# Nanobody variants against the flagellar rod protein FlgB

The target was the flagellar basal body rod protein FlgB from Planctomycetota: MNLMSLITDNIAEILIKIVKFTQTRQKILIQNIINVQNPGFVPKELEVDEFSIVINNAVDEHIRNQRLVLHDTENIKFGHSGSIEVKPVVDEHGKKLLAQNQTEYIERQISKLWENSLNQKVAAELLRQKQGTIPIDY

The starting nanobody, numbered sequentially along its chain, was: QLQLVESGGGLVQAGGSMRLSCAASGTIIFMVMGWHRQAPGKQRELVAKIFGEDTDYDDSVKGRFTISRDNTKNTVYLQMNSLKVEDTAVYYCAAVNMFRSEFSYWGQGTQVTVSS

Here is the predicted structure of the unmutated complex.
Amino acid sequence: MNLMSLITDNIAEILIKIVKFTQTRQKILIQNIINVQNPGFVPKELEVDEFSIVINNAVDEHIRNQRLVLHDTENIKFGHSGSIEVKPVVDEHGKKLLAQNQTEYIERQISKLWENSLNQKVAAELLRQKQGTIPIDY
Amino acid sequence: QLQLVESGGGLVQAGGSMRLSCAASGTIIFMVMGWHRQAPGKQRELVAKIFGEDTDYDDSVKGRFTISRDNTKNTVYLQMNSLKVEDTAVYYCAAVNMFRSEFSYWGQGTQVTVSS
Repeated sequence: MNLMSLITDNIAEILIKIVKFTQTRQKILIQNIINVQNPGFVPKELEVDEFSIVINNAVDEHIRNQRLVLHDTENIKFGHSGSIEVKPVVDEHGKKLLAQNQTEYIERQISKLWENSLNQKVAAELLRQKQGTIPIDY
Repeated sequence: QLQLVESGGGLVQAGGSMRLSCAASGTIIFMVMGWHRQAPGKQRELVAKIFGEDTDYDDSVKGRFTISRDNTKNTVYLQMNSLKVEDTAVYYCAAVNMFRSEFSYWGQGTQVTVSS
């Protein structure tokens, strides 16, 4: 029996949070693009730096103590049943770009969407490698 | 804290091959892994990086170097072929969380010397 799983249960939980975060962010970034010509539209973003810190700390805790610890932040809340609640914030840099240079604004949104899609792809692939334990398809 | 230890460096003749290894103290599956090098008197430069199965290389090493990873062993490799004297440097393994852009974890480096 191969008991040395590439992905432990703690790692799988982190990957699920990553997939859910990237799904929510994708919706936000698509709205930023679709509404580029909507008067009064205010672009939004998720707090990627807050999420990155949570992930780093969770990985460090797993390495040290083999425990999963996901601390809530100002904009990111973790629930009991594997849920994640992410509060969008105003994208201040994107707001300025939208007012000044619509082309650069769109290029920035597309670049973010590309990066987000890669993170989602990698996280989803790693979950598939954990042999049917956690479905990622909705 | 994730710790990275490089091995496999040494002396090699120009045109030769060498394989570097980077052993991590824990899981690397969330990480962008990279190899950097620093020649004497030069700035450290990115040589190759890998995230999942997606790879990226500096133009100076494309076609000669291959980065790979084994997540079950928490190890990253750099296969270096057709080595040139210009490849002489200290090679560093580095890692960063997939949501960050600057490498945060660094090894101590391994010397690669290519003789003519």

All structures and changes in binding described here were predicted by computer, and none was measured in the lab.

Round 1. Two edits in the binder's CDR2 loop, glycine 52 to tyrosine and glutamate 53 to aspartate, gave a better predicted binder. Gly52 had only grazed target Val122, whereas the tyrosine ring rested against Val122 and Leu126. Position 53 made no lasting contact either way, and binder Ile29 and Asn97 lost target Leu126 and Asn56, respectively. Covering hydrophobic surface with a ring plausibly helped, though neither edit was tested alone. Both were carried forward into the reference, the best design so far.

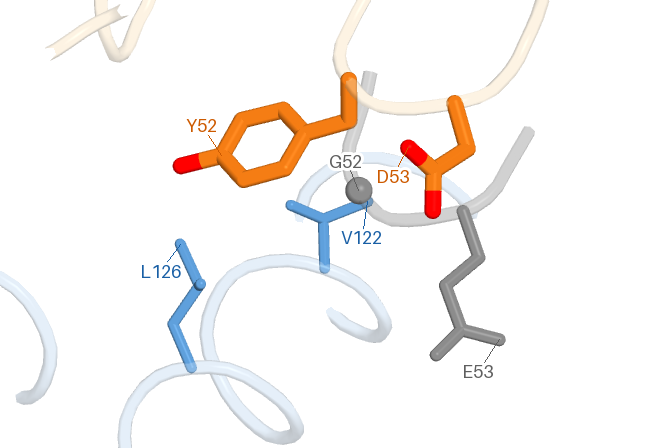
Glycine 52 to tyrosine and glutamate 53 to aspartate, with old side chains in gray, new ones in orange, and target Val122 and Leu126 in blue. These views use one predicted model apiece and draw its polar contacts as dashes; the text goes by what most predictions agree on, which may be fewer bonds.

Round 2. Changing phenylalanine 30 to tryptophan in CDR1 sharply reduced predicted target engagement. Phe30 had nestled among target Ile14, Leu15, Ile18, Ile55 and Val59, a hydrophobic patch on the helices. Tryptophan reached Ile11 but gave up Ile18 and Ile55, suggesting that its larger ring fitted the patch poorly. Phe30 stayed.

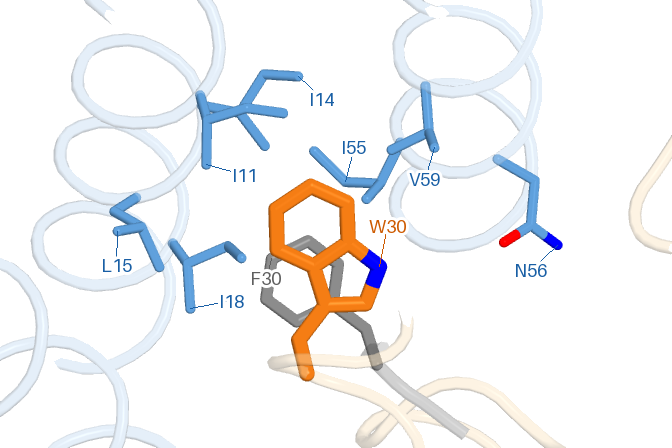
Phenylalanine 30 to tryptophan, among target Ile11, Ile14, Leu15, Ile18, Ile55 and Val59.

Round 3. The CDR3 edit asparagine 97 to isoleucine was predicted to bind less tightly than the reference. Asn97 had hydrogen-bonded to target Asp49 and leaned on Ser52. Isoleucine, whose side chain cannot form that bond, found no steady partner, and binder Phe30 and Met98 also lost some packing. The edit was dropped.

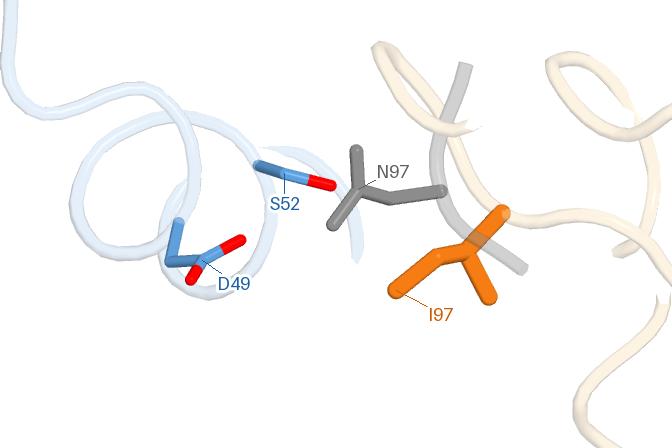
Asparagine 97 to isoleucine, beside target Asp49 and Ser52.

Round 4. After the CDR1 edit isoleucine 29 to leucine, the binder showed a computed gain in affinity. Ile29 had brushed target Val59, while leucine, which branches farther from the backbone, also skimmed Leu3, Leu6 and Ile11. Thr72 in the binder's framework picked up target Met1. These light contacts may reflect a better fit near the target's N-terminus. Leu29 joined the reference.

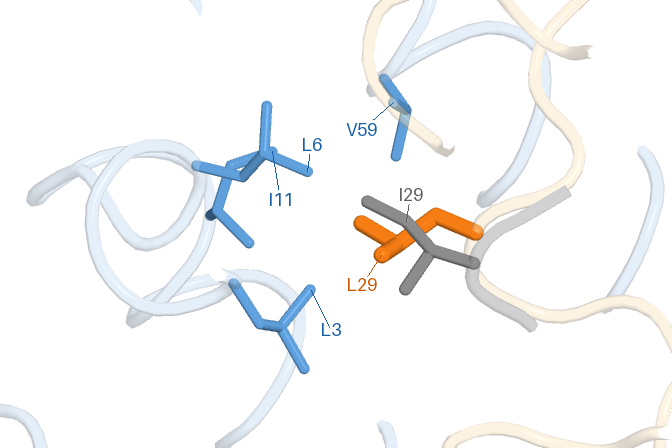
Isoleucine 29 to leucine, with target Leu3, Leu6, Ile11 and Val59.

Round 5. For phenylalanine 99 to tyrosine in CDR3, the prediction was severely impaired binding. Phe99 had sat against target Phe21, Val48 and Phe51. The variant could not be placed reliably, so there were no new contacts to read, though an added hydroxyl may be unwelcome in such nonpolar surroundings. The reference stood.

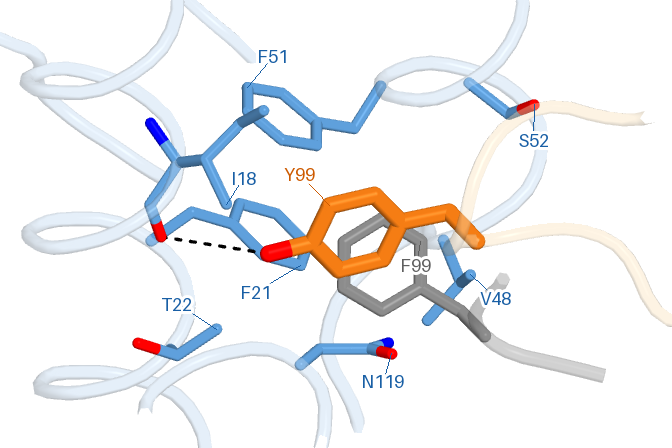
Phenylalanine 99 to tyrosine, with target Phe21, Val48 and Phe51.

Round 6. Changing phenylalanine 99 to asparagine made the binder's modelled hold much looser. Its position on the target was again uncertain. A small polar amide presumably could not replace a ring against target Phe21, Val48 and Phe51, and Phe99 was kept.

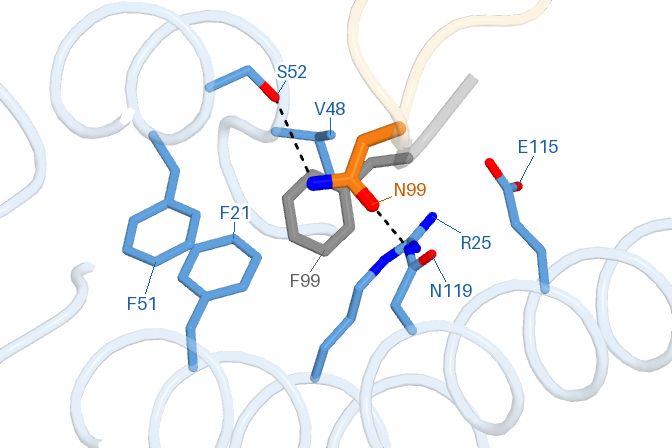
Phenylalanine 99 to asparagine, with target Phe21, Arg25, Val48 and Phe51.

Round 7. The computed verdict on the binder's phenylalanine 51 to arginine, in CDR2, was an improvement. The ring had only skirted target Asn119 and Val122, while arginine lay against Leu118. Binder Tyr52 gained a hydrogen bond to target Asn119 but left Leu126, Phe99 gained target Thr22, and Thr72 lost target Met1. Arg51 formed no steady salt bridge, so the benefit may have come from its long, flexible chain and its resettled neighbours. This became the reference.

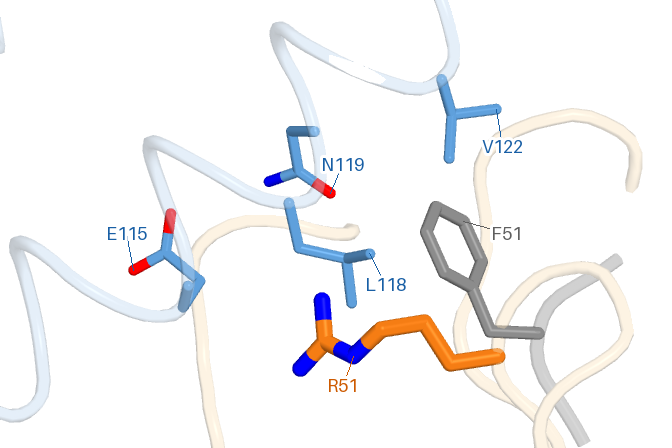
Binder phenylalanine 51 to arginine, near target Glu115, Leu118, Asn119 and Val122.

Round 8. With threonine 27 to isoleucine in CDR1, predicted engagement fell far below the reference. Thr27 had touched target Asn56, Val59 and Asp60, with a hydrogen bond from its backbone to Asp60. Isoleucine met Val59 and Ile63 in a shifted pose, and the binder's Tyr52 and Asn97 lost their hydrogen bonds too. The bulkier, greasier side chain may have drawn the binder out of position. Thr27 stayed.

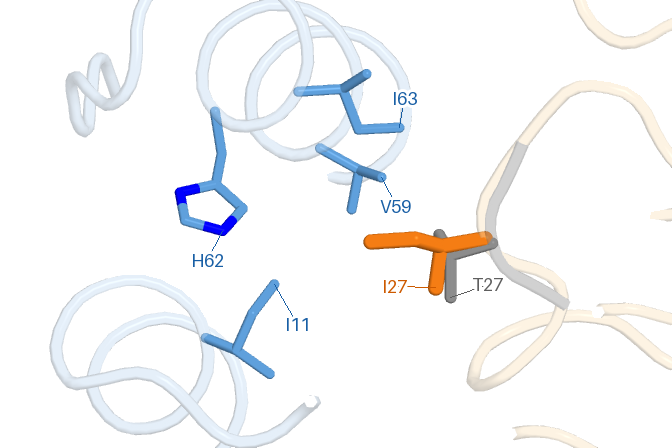
Threonine 27 to isoleucine, with the old binder laid onto the new pose beside target Val59, His62 and Ile63.

Round 9. Taken alone, phenylalanine 99 to tryptophan was expected to weaken binding. Tryptophan kept target Phe21, Val48 and Phe51 but traded Thr22 and Glu115 for Ser52. Binder Arg51 gained a salt bridge to target Glu115, which did not make up the difference. The site seemed to admit the larger ring with a poorer fit, and the edit was set aside.

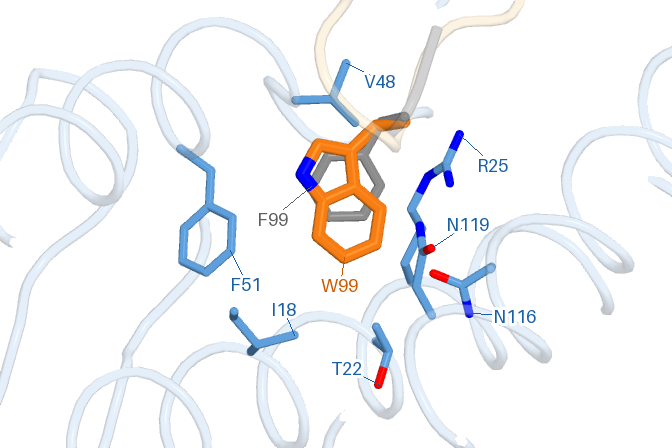
Phenylalanine 99 to tryptophan, with target Ile18, Thr22, Val48 and Phe51.

Round 10. After arginine 51 to glycine and phenylalanine 99 to serine, predicted affinity dropped steeply. The edits removed the side chain resting on target Leu118 and the ring in the target's Phe21 cluster, and no dependable binding arrangement emerged. Earlier rounds made Ser99 a likely cause, but the two effects could not be separated. Neither edit was kept.

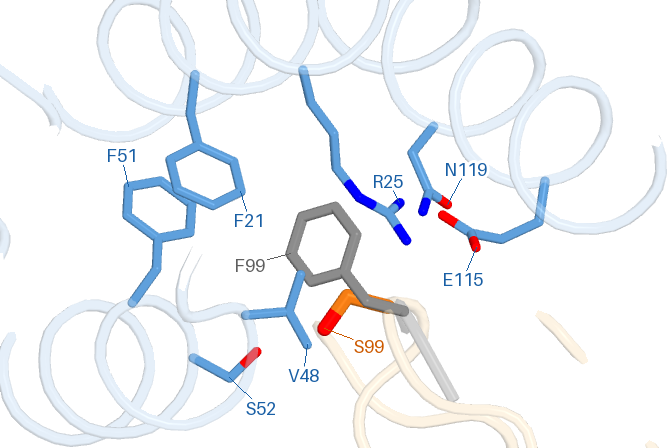
Phenylalanine 99 to serine, with the variant laid onto the earlier pose near target Phe21, Val48 and Phe51.

Round 11. Modelling leucine 29 to valine with asparagine 97 to glutamine returned greatly impaired binding. The shorter valine lost the light touches on target Leu3 and Leu6, while glutamine preserved the Asp49 bond and Ser52 contact. Binder Tyr52 exchanged its hydrogen bond to target Asn119 for contact with Leu126. These modest changes did not explain so large a loss. Both edits were discarded.

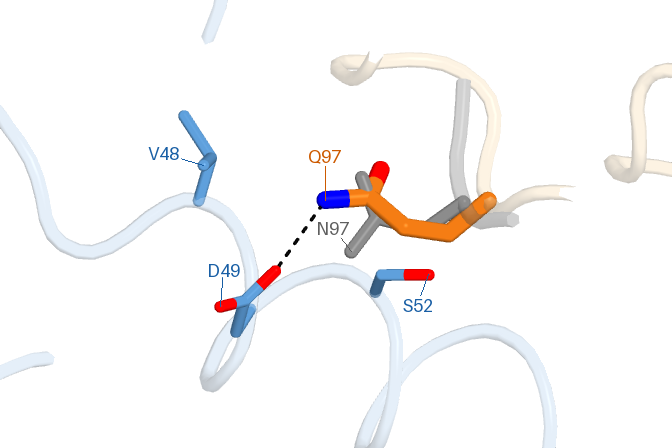
Asparagine 97 to glutamine, beside target Val48, Asp49 and Ser52.

Round 12. Changing methionine 98 to leucine was not the only way to alter CDR3; this round changed phenylalanine 99 to proline alone, and the predicted hold became far looser. Proline retained target Phe21 and Phe51 and made a backbone hydrogen bond to Asn119, but lost Thr22, Val48 and Glu115. The binder shifted, separating its Thr27 from target Asn56 and Asp60. New salt bridges from binder Lys49 and Arg51 to target Glu115 apparently could not offset the lost packing. Phe99 remained.

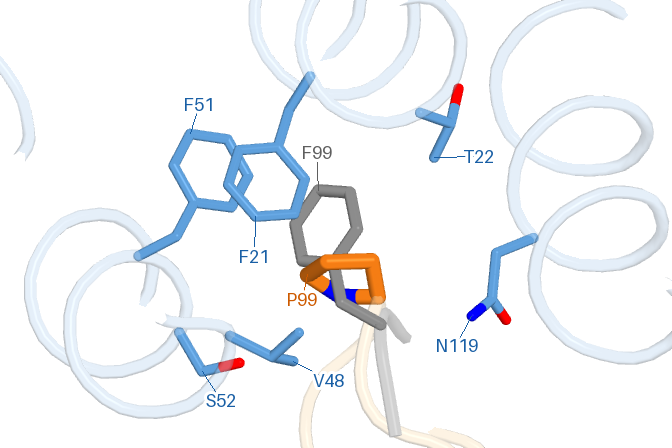
Phenylalanine 99 to proline, with the old binder laid onto the new pose near target Phe21, Phe51 and Asn119.

Round 13. The CDR3 edit methionine 98 to leucine yielded a much poorer predicted binder. The backbone hydrogen bond to target Asn119 survived, but packing against Ile18 and Asn119 disappeared, as did binder Tyr52's bond to Asn119. Branched leucine probably lacked the reach of methionine's slender chain. Met98 stayed.

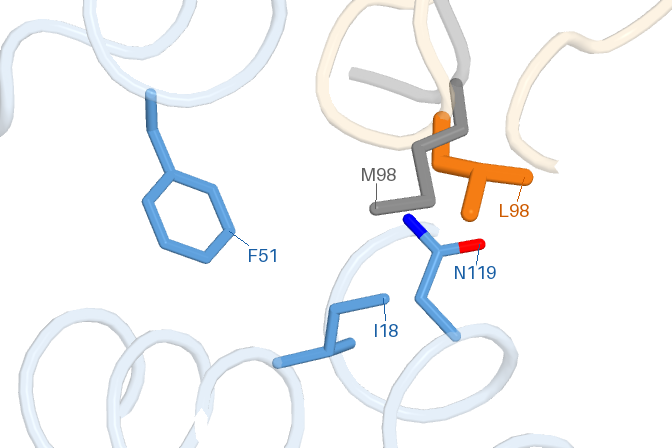
Methionine 98 to leucine, with target Ile18, Phe51 and Asn119.

Round 14. Together, leucine 29 to tyrosine and arginine 51 to tyrosine greatly reduced computed engagement. Tyr29 grazed target Ile11 and Val59 but missed Leu3 and Leu6. Tyr51 left target Leu118 for Val122 and a hydrogen bond to Asn119, while binder Tyr52 and Thr27 lost their bonds to target Asn119 and Asp60. The adjacent tyrosines may have competed for Asn119, though neither edit was isolated. The reference stood.

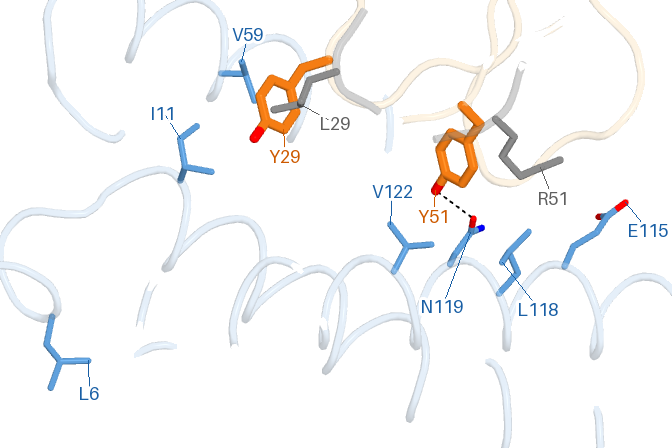
Arginine 51 to tyrosine and leucine 29 to tyrosine, with target Ile11, Val59, Leu118, Asn119 and Val122.

Round 15. The variant pairing methionine 31 to tyrosine in CDR1 with phenylalanine 99 to tryptophan was predicted to bind far less tightly. Tyr31 turned a faint contact with target Asn56 into packing and a hydrogen bond. Trp99 sat much as in round 9 and added target Ile18, which binder Met98 lost, while Tyr52 lost its bond to target Asn119. Tryptophan alone had cost less, so Tyr31 probably added harm in this pairing. Both edits were dropped.

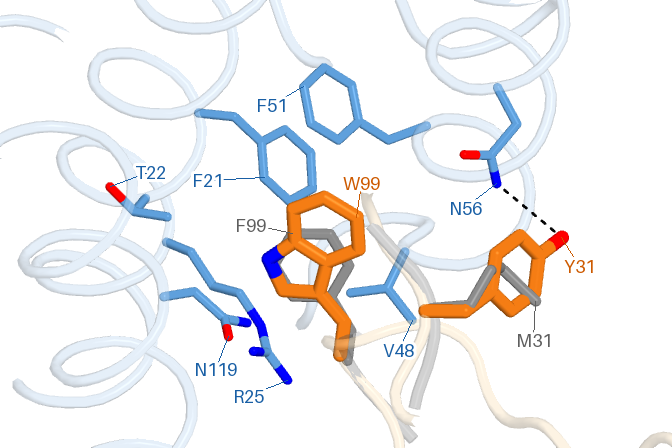
Phenylalanine 99 to tryptophan and methionine 31 to tyrosine, with target Phe21, Val48, Phe51 and Asn56.

Round 16. After phenylalanine 99 to leucine, the binder showed a large loss in modelled affinity. Of the ring's partners, leucine kept only target Phe51. The pose moved, and binder Thr27 came away from target Asn56, Val59 and Asp60. Hydrophobicity without the ring's size and shape seemed insufficient, and the edit was not kept.

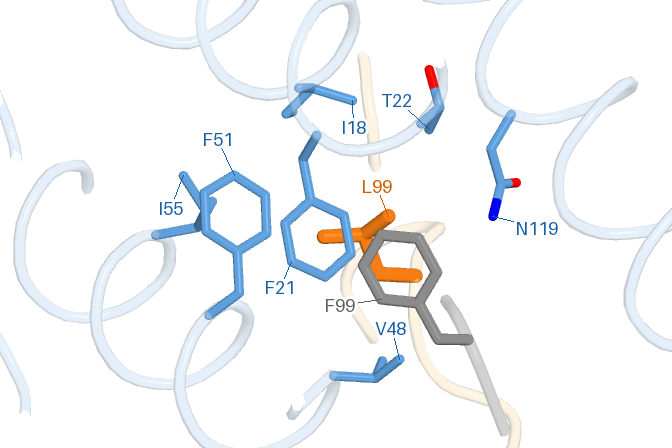
Phenylalanine 99 to leucine, with target Phe21, Thr22, Val48 and Phe51.

The best design overall was the reference from round 7, predicted to bind far better than the start. It carried Leu29, Arg51, Tyr52 and Asp53, and its interface was modelled with confidence.

Its sequence was: QLQLVESGGGLVQAGGSMRLSCAASGTILFMVMGWHRQAPGKQRELVAKIRYDDTDYDDSVKGRFTISRDNTKNTVYLQMNSLKVEDTAVYYCAAVNMFRSEFSYWGQGTQVTVSS

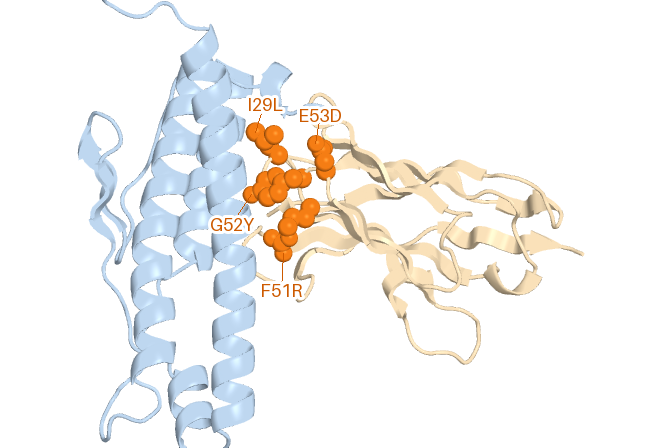
The final complex, with the target in pale blue, the binder in pale orange and side chains that differ from the start as orange spheres.

Against FlgB, the predictions favored closely fitted hydrophobic side chains on the helices. Binder Phe99 occupied the site around target Phe21, Val48 and Phe51 and outranked every replacement tried. Binder Phe30 covered the patch around target Ile18 and Ile55, and Met98 spanned target Ile18 and Asn119.

Around that core, they favored small polar residues at binder positions 27 and 97, facing target Asp60 and Asp49, and leucine at 29. In CDR2 they preferred a long, flexible arginine at 51 beside a tyrosine at 52 that could hydrogen-bond to target Asn119. They argued against enlarging either phenylalanine, making position 99 smaller or more polar, putting leucine at 98, or putting isoleucine at 27 or 97. Extra salt bridges and hydrogen bonds did not rescue predicted binding when the hydrophobic core was disturbed.